# Nanobody substitutions against a Marinomonas DUF1330 protein

The target was a DUF1330 domain-containing protein from unclassified Marinomonas.

Target sequence: MEIPLPVFLLIEAVPDPEQTEALNRYLAKVPTVFQTYGAVTVASYDIASQLRSAKMNNSAQVQGEPVSRGIAVISFPDRESILALFNAPAYQALVPDRDLAFKQVAFYIGSEPL

Starting nanobody, numbered sequentially along the chain: EVQLVESGGGLVQTGGSLRLSCTASGSILSLDTIGWYRQVPGTQYELVAGIVFYVFKVYEDSVKGRFTISRDNAKNTLYLQMNSLKPEDTGMYYCAGLSMREKSDSWGQGTQVTVSS

The two are predicted to dock like this:
Amino acid sequence: MEIPLPVFLLIEAVPDPEQTEALNRYLAKVPTVFQTYGAVTVASYDIASQLRSAKMNNSAQVQGEPVSRGIAVISFPDRESILALFNAPAYQALVPDRDLAFKQVAFYIGSEPL
Amino acid sequence: EVQLVESGGGLVQTGGSLRLSCTASGSILSLDTIGWYRQVPGTQYELVAGIVFYVFKVYEDSVKGRFTISRDNAKNTLYLQMNSLKPEDTGMYYCAGLSMREKSDSWGQGTQVTVSS
Repeated sequence: MEIPLPVFLLIEAVPDPEQTEALNRYLAKVPTVFQTYGAVTVASYDIASQLRSAKMNNSAQVQGEPVSRGIAVISFPDRESILALFNAPAYQALVPDRDLAFKQVAFYIGSEPL
Repeated sequence: EVQLVESGGGLVQTGGSLRLSCTASGSILSLDTIGWYRQVPGTQYELVAGIVFYVFKVYEDSVKGRFTISRDNAKNTLYLQMNSLKPEDTGMYYCAGLSMREKSDSWGQGTQVTVSS
């Protein structure tokens, strides 16, 4: 019997500083909803600076740029669990606050690293 | 299983300060999300301040700028520094956390905060 390998959800998000109420409402509820679908937090980062490839190629000296960005890596039992989460009524109820809370948000589904 | 124990509640005058502490029986980092909740009379518990997914701090609108959440991982303790207290801040304050890995949540017994006029 093979042990199933986990699947990873990578979340990259840029909060809107004028929408902290929506952000707080969203983040207050999201962990509980994720847990019901087998989520486990692997890593999280509050990102302060960024190196951009365009700046590296066109710059005499590479520098980091200030940003406000969050990154989270969440494991799930399988890809179907991630899809079920995003289709769930409990998560869909949070989407209005998510869409207010972030200037940008991206969700990536990754396989196990090679 | 992680046990949470609150302390630091009490009676304080308007404009005063209190610092709540919540000590975990094991590693506080076993809780991906941990925070302070208060019970509003006639309603359900409301999150006052939290640390979500280990790092992201959140605050209820009415406490922003007055309350500060922090975590001392070495002491396995969560803090809530409450400044400029108002009578509306009166309530029972609970420490609660979520462990996704253990598929469990933990709640403390609560500590009373009373703010007098």

All structures and binding effects described here came from computation rather than measurement.

## Trial 1: M100V/K103T/S104N

M100V/K103T/S104N was predicted to bind much worse than the starting template. In CDR3, M100 had rested against target P31, Q35, A39 and V40, whereas K103 and S104 only grazed Q35. Valine may have been too short to span that patch, though the variant could not be placed reliably.

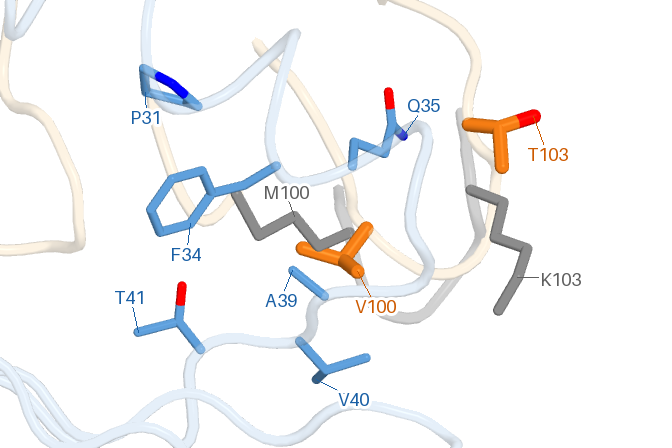
M100V/K103T overlaid on the template pose near target P31, Q35 and V40, with old side chains gray, new ones orange and target residues blue. In every panel, a dashed line is a polar contact in that particular model; the discussion ignores those that don't recur across predictions.

## Trial 2: D32L/V58L/Y59I

D32L/V58L/Y59I underperformed badly in silico, leaving its position uncertain. D32 in CDR1 had hydrogen-bonded to target T41, which a leucine side chain cannot do. In CDR2, V58 had touched target N24 and L27, and Y59 had bonded to N24 through its backbone.

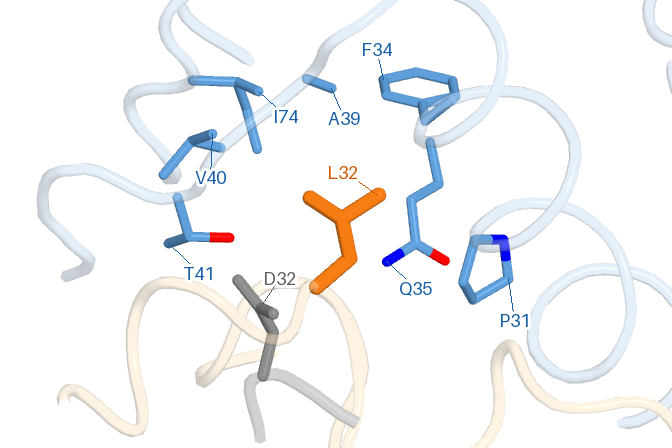
D32L near target V40 and T41.

## Trial 3: Y54F/M100Y

With Y54F/M100Y, the modelled interface deteriorated severely. Y54 in CDR2, which had lain against target T41, lost its hydroxyl, and flexible M100 became a rigid ring. Without a dependable model, their effects could not be separated.

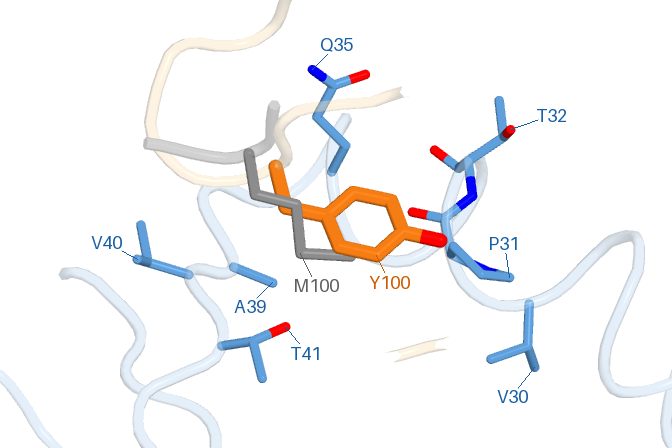
M100Y overlaid on the template pose near target P31, Q35 and V40.

## Trial 4: D32N/Y54W/Y59A

Predicted binding fell sharply with D32N/Y54W/Y59A, and no clear arrangement emerged. Both binder contacts with target T41 changed: D32 lost its charge and Y54 grew bulkier. Alanine could in principle have kept Y59's backbone bond to target N24.

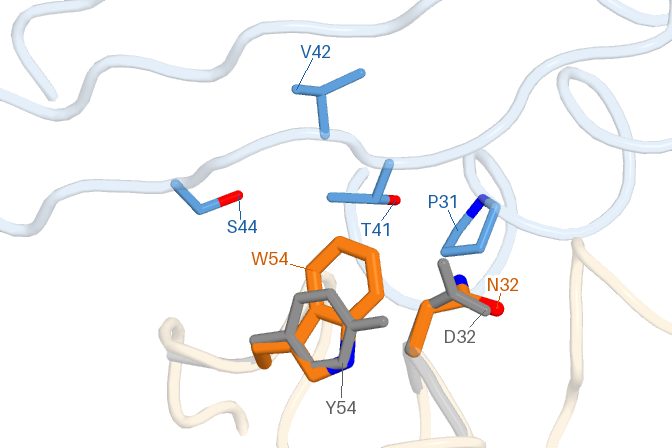
Y54W/D32N overlaid on the template pose near target T41 and S44.

## Trial 5: T33L/Y59T/R101W

T33L/Y59T/R101W was expected to hurt greatly. T33 had met target P31, and R101 had met target V40. Larger hydrophobic groups might have crowded these contacts, but Y59 also changed and the complex was too uncertain to tell.

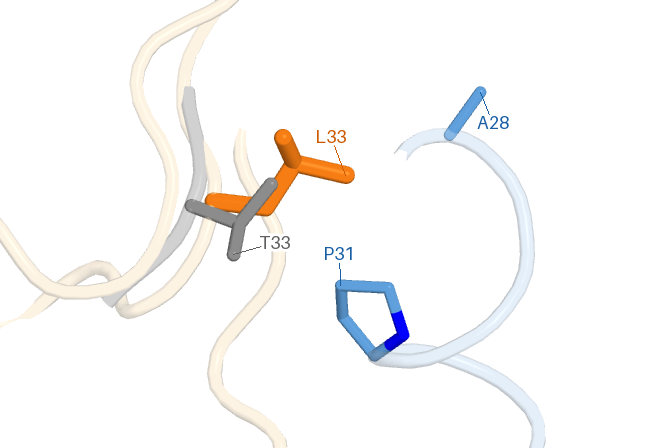
T33L overlaid on the template pose near target A28 and P31.

## Trial 6: D32A/F53Y/Y59N

D32A/F53Y/Y59N was predicted to bind far worse, with no settled orientation. F53 in CDR2 had nestled among target V30, P31, F34, T41 and I74, a largely nonpolar site that probably disfavored an added hydroxyl. Alanine also removed the group that bonded D32 to target T41.

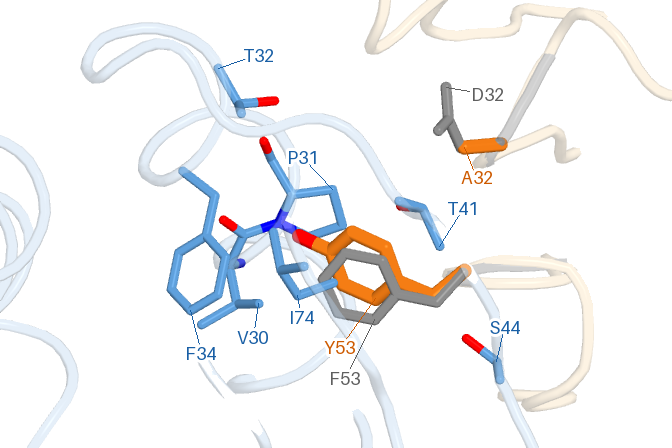
F53Y/D32A overlaid on the template pose near target F34, T41 and I74.

## Trial 7: Y59T/L98Q

Y59T/L98Q fell far below the template in silico and could not be positioned convincingly. L98 in CDR3 had covered target P31 and Q35. Polar glutamine may have suited the proline ring poorly, although Y59T could also have contributed.

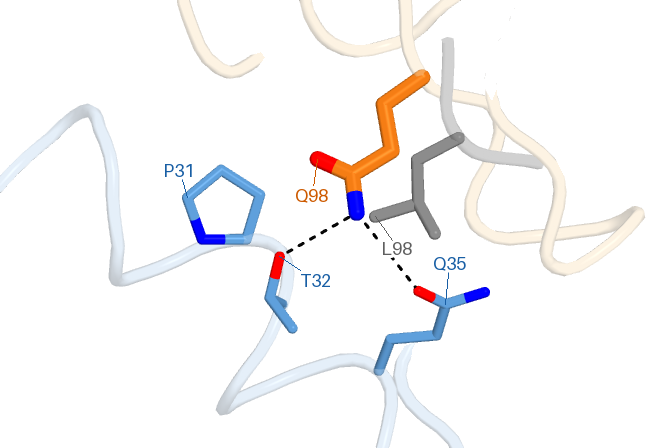
L98Q near target P31, T32 and Q35.

## Trial 8: Y54H/V58T

Y54H/V58T was predicted to bind better and became the template. H54 kept tyrosine's contact with target T41. V58 had only packed against target N24 and L27, whereas T58 retained L27 and hydrogen-bonded to both the side chain and backbone of N24. Threonine resembles valine in shape but carries a hydroxyl, a plausible source of the gain, although neither substitution was tested alone.

Elsewhere, binder D32 added a bond to the target's T41 backbone, V55 reached target D46, and F56 reached target A13. Binder F53 lost contact with target T41, and F56 left target S44 and Y45.

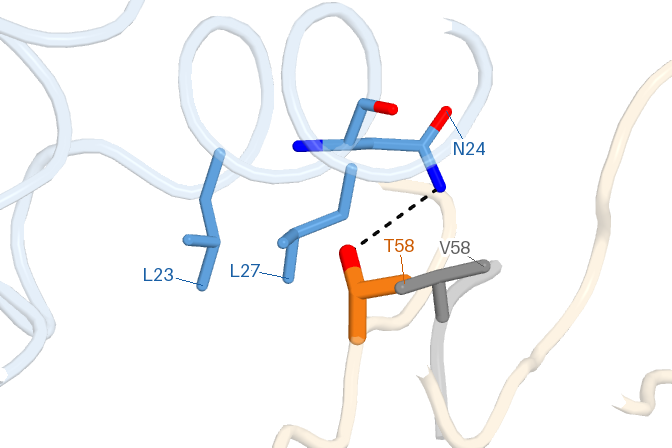
V58T beside target L23, N24 and L27.

## Trial 9: V52M/H54F

V52M/H54F greatly reduced predicted binding, and no credible complex formed. V52 in CDR2 had fitted against target L27 and P31, where methionine may have been too long. Phenylalanine also removed H54's polar ring atoms beside target T41.

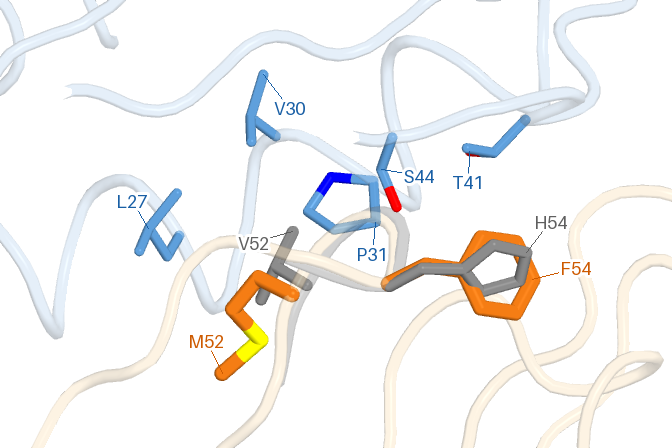
V52M/H54F near target L27, P31 and T41.

## Trial 10: D32R/F53L/T58R

The modelled interface deteriorated drastically with D32R/F53L/T58R, leaving no trustworthy geometry. Long, positive arginines replaced the short residues bonded to target T41 and N24. Leucine also offered less surface than F53 to target V30, P31, F34 and I74.

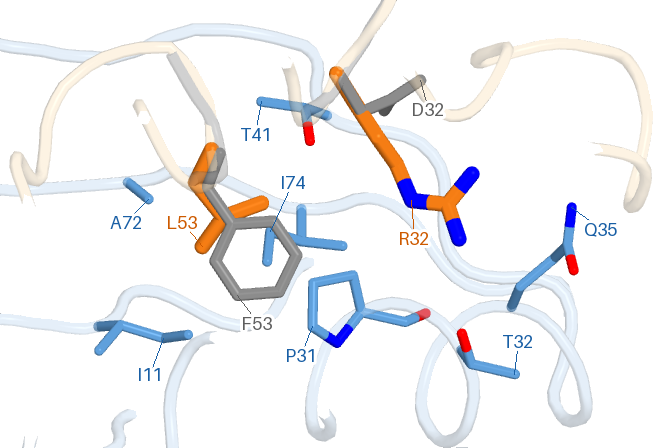
F53L/D32R overlaid on the template pose near target P31, T41 and I74.

## Trial 11: D32Y/T33N/V55S

D32Y/T33N/V55S was predicted to bind much worse, and its placement was unresolved. Tyrosine probably could not reproduce D32's bonds to target T41. The other substitutions removed nonpolar surface from T33, against target P31, and V55, against target S44 and D46.

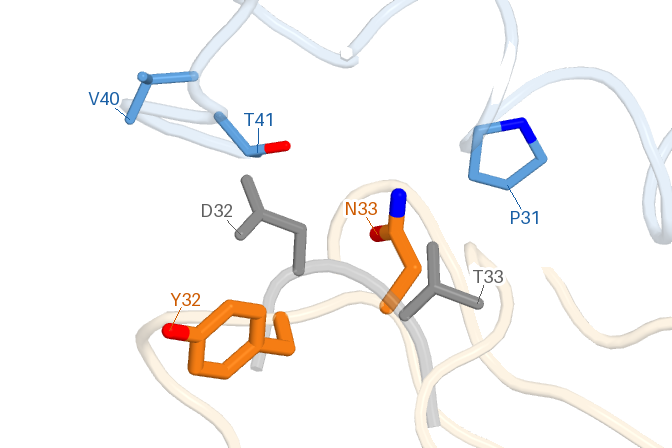
D32Y/T33N overlaid on the template pose near target P31, V40 and T41.

## Trial 12: T33K/F56H/Y59W

T33K/F56H/Y59W underperformed by a wide margin in silico, without a reliable fit. F56 in CDR2 had contacted target I11, A13, L27 and G70, nonpolar surroundings that probably suited histidine less. Lysine also brought charge beside target P31, while Y59 had only brushed target T20 and N24.

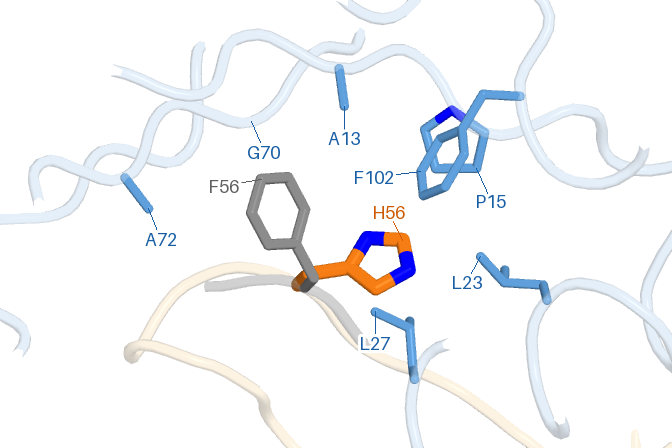
F56H near target A13, L27 and G70.

## Trial 13: M100Q/K103N

M100Q/K103N reduced predicted binding. Q100 kept methionine's contacts with target Q35, A39 and V40 but traded packing on P31 for a hydrogen bond to its backbone. N103 bonded to target Q35, which lysine had scarcely reached. The new bonds may not have repaid the cost of stripping water from polar groups and losing nonpolar contact.

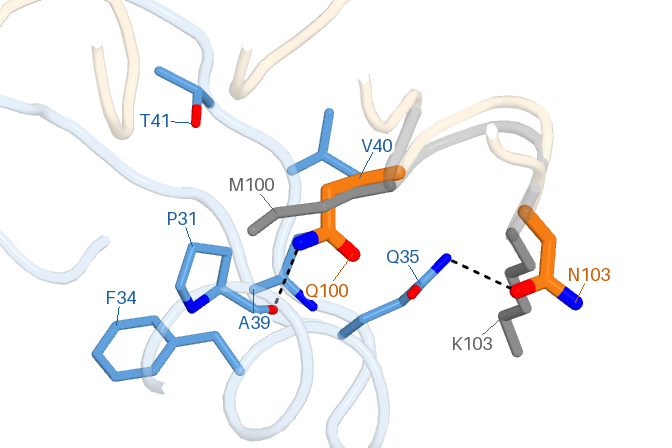
M100Q/K103N beside target P31, Q35 and V40.

## Trial 14: Y59D/L98A

Y59D/L98A was expected to hurt substantially and yielded no convincing complex. Y59 had been marginal to target T20 and N24, whereas L98 had rested on target P31. Shortening that leucine offered a plausible but unproven explanation.

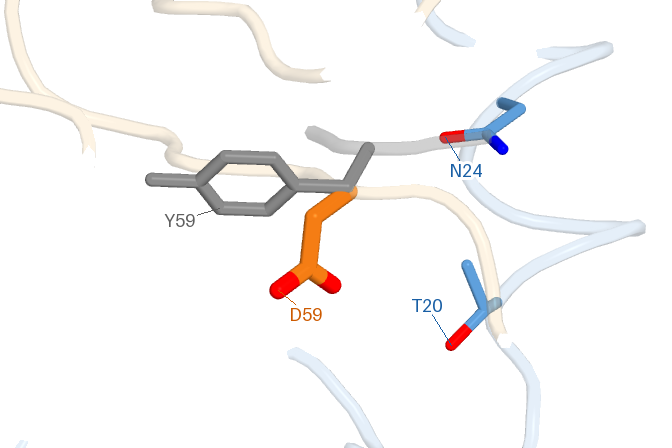
Y59D near target T20 and N24.

## Trial 15: T33Y/H54Y/F56M

Predicted binding dropped steeply with T33Y/H54Y/F56M, and the pose became uncertain. H54Y restored the starting residue beside target T41. Tyrosine may have been too large for T33's place at target P31, and methionine lacked the flat ring F56 had presented to target A13 and L27.

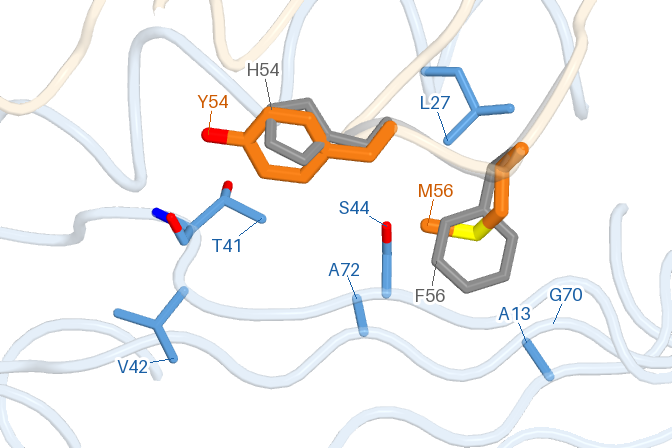
F56M/H54Y overlaid on the template pose near target A13, L27 and T41.

## Trial 16: S99R/M100L/R101L

S99R/M100L/R101L was predicted to bind far worse, with no dependable structure. S99 had bonded through its backbone to target Q35, and both M100 and R101 had touched target V40. Leucine preserved hydrophobicity at position 100, so shape may have mattered, as might either neighboring substitution.

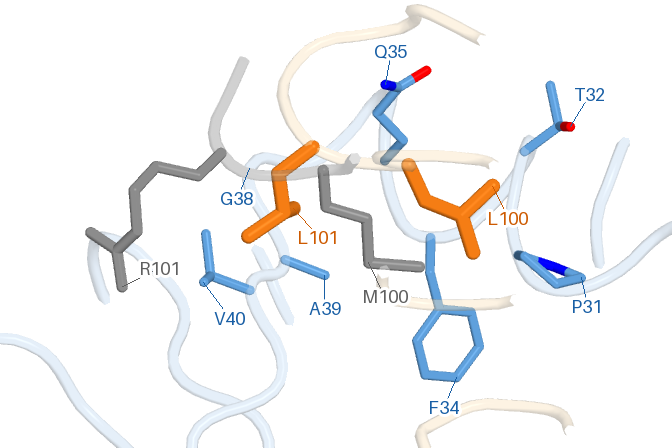
M100L/R101L overlaid on the template pose near target Q35, A39 and V40.

## Trial 17: Y59E/S99N/S104Y

Y59E/S99N/S104Y outperformed the template in silico and replaced it. Like the residues before them, E59 only skimmed target T20 and N24, and Y104 only skimmed target Q35. N99 lost serine's backbone bond to Q35 and remained in slight contact. These contacts did not explain the improvement.

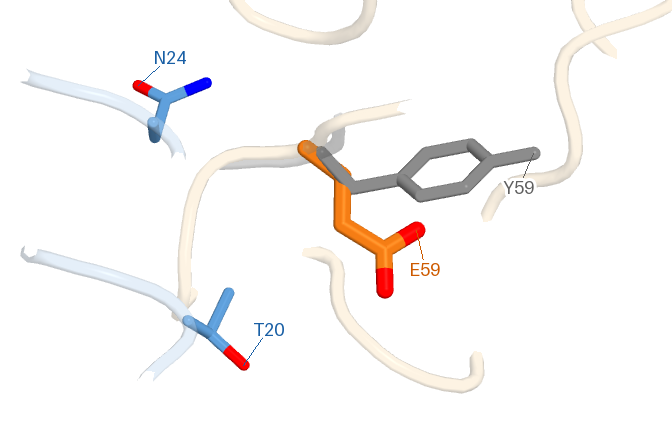
Y59E near target T20 and N24.

## Trial 18: F53Y/V55K/E59H

With F53Y/V55K/E59H, the modelled interface deteriorated greatly and lost its defined arrangement. F53Y again put a hydroxyl into a nonpolar site, lined by target I11, V30, P31, F34 and I74. Lysine might have paired with target D46, which V55 had touched, but no benefit was evident in combination with F53Y and the peripheral E59H.

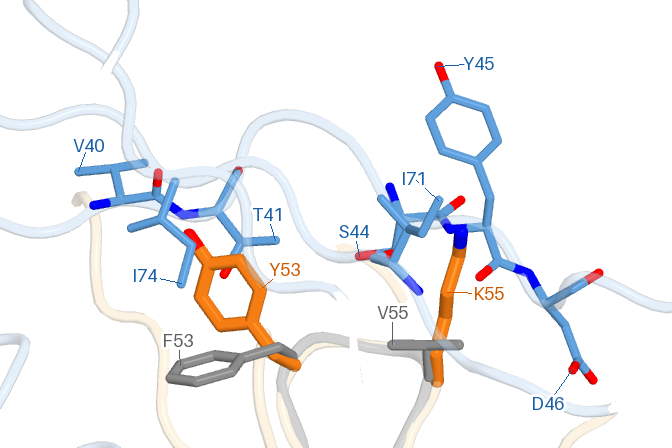
F53Y/V55K overlaid on the template pose near target S44, D46 and I74.

## Trial 19: V55H/M100W

V55H/M100W was predicted to bind much worse and could not be placed with confidence. Rings replaced V55, against target S44 and D46, and M100, against target P31, Q35, A39 and V40. Either may have been too bulky.

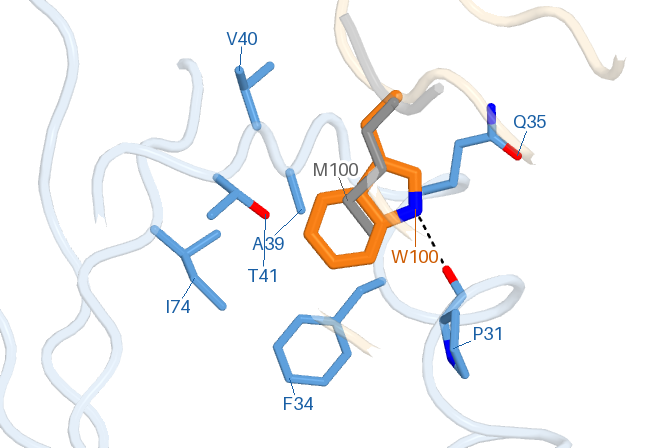
M100W near target P31, Q35, A39 and V40.

## The final design

The best design came from trial 17 and carried Y54H/V58T/Y59E/S99N/S104Y. It was predicted to bind far better than the starting nanobody, with a confidently modelled interface.

Final sequence: EVQLVESGGGLVQTGGSLRLSCTASGSILSLDTIGWYRQVPGTQYELVAGIVFHVFKTEEDSVKGRFTISRDNAKNTLYLQMNSLKPEDTGMYYCAGLNMREKYDSWGQGTQVTVSS

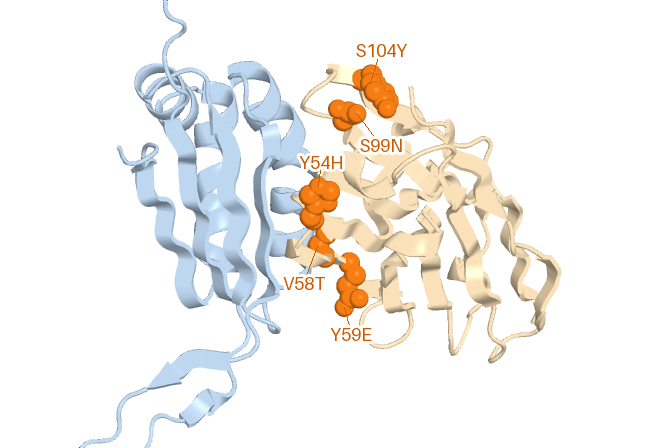
The final complex, with the target pale blue, the binder pale orange and side chains that differ from the start as orange spheres.

## What the predictions favored

The predictions favored a nonpolar core led by two binder phenylalanines. F53 met target I11, V30, P31, F34 and I74 and bonded through its backbone to S44, while F56 met target I11, A13, L27, G70 and A72. Binder T33, V52, L98 and flexible M100 surrounded target P31, with M100 extending to Q35, A39 and V40.

Around this core, the favored side chains were compact: binder D32 bonding to target T41, H54 resting on T41, T58 bonding to target N24, and V55 touching target S44 and D46. Framework residues contributed too, with L47 against target A28 and K64 bonding to target P17 and T20. Binder positions 59, 99 and 104 accepted change together, though most replacements at 59 appeared in poorly performing variants.

The predictions argued against adding polarity to the core, shortening L98, or replacing D32, F53, F56 or M100, even conservatively. Because every trial combined substitutions, these preferences remained inferences about individual positions.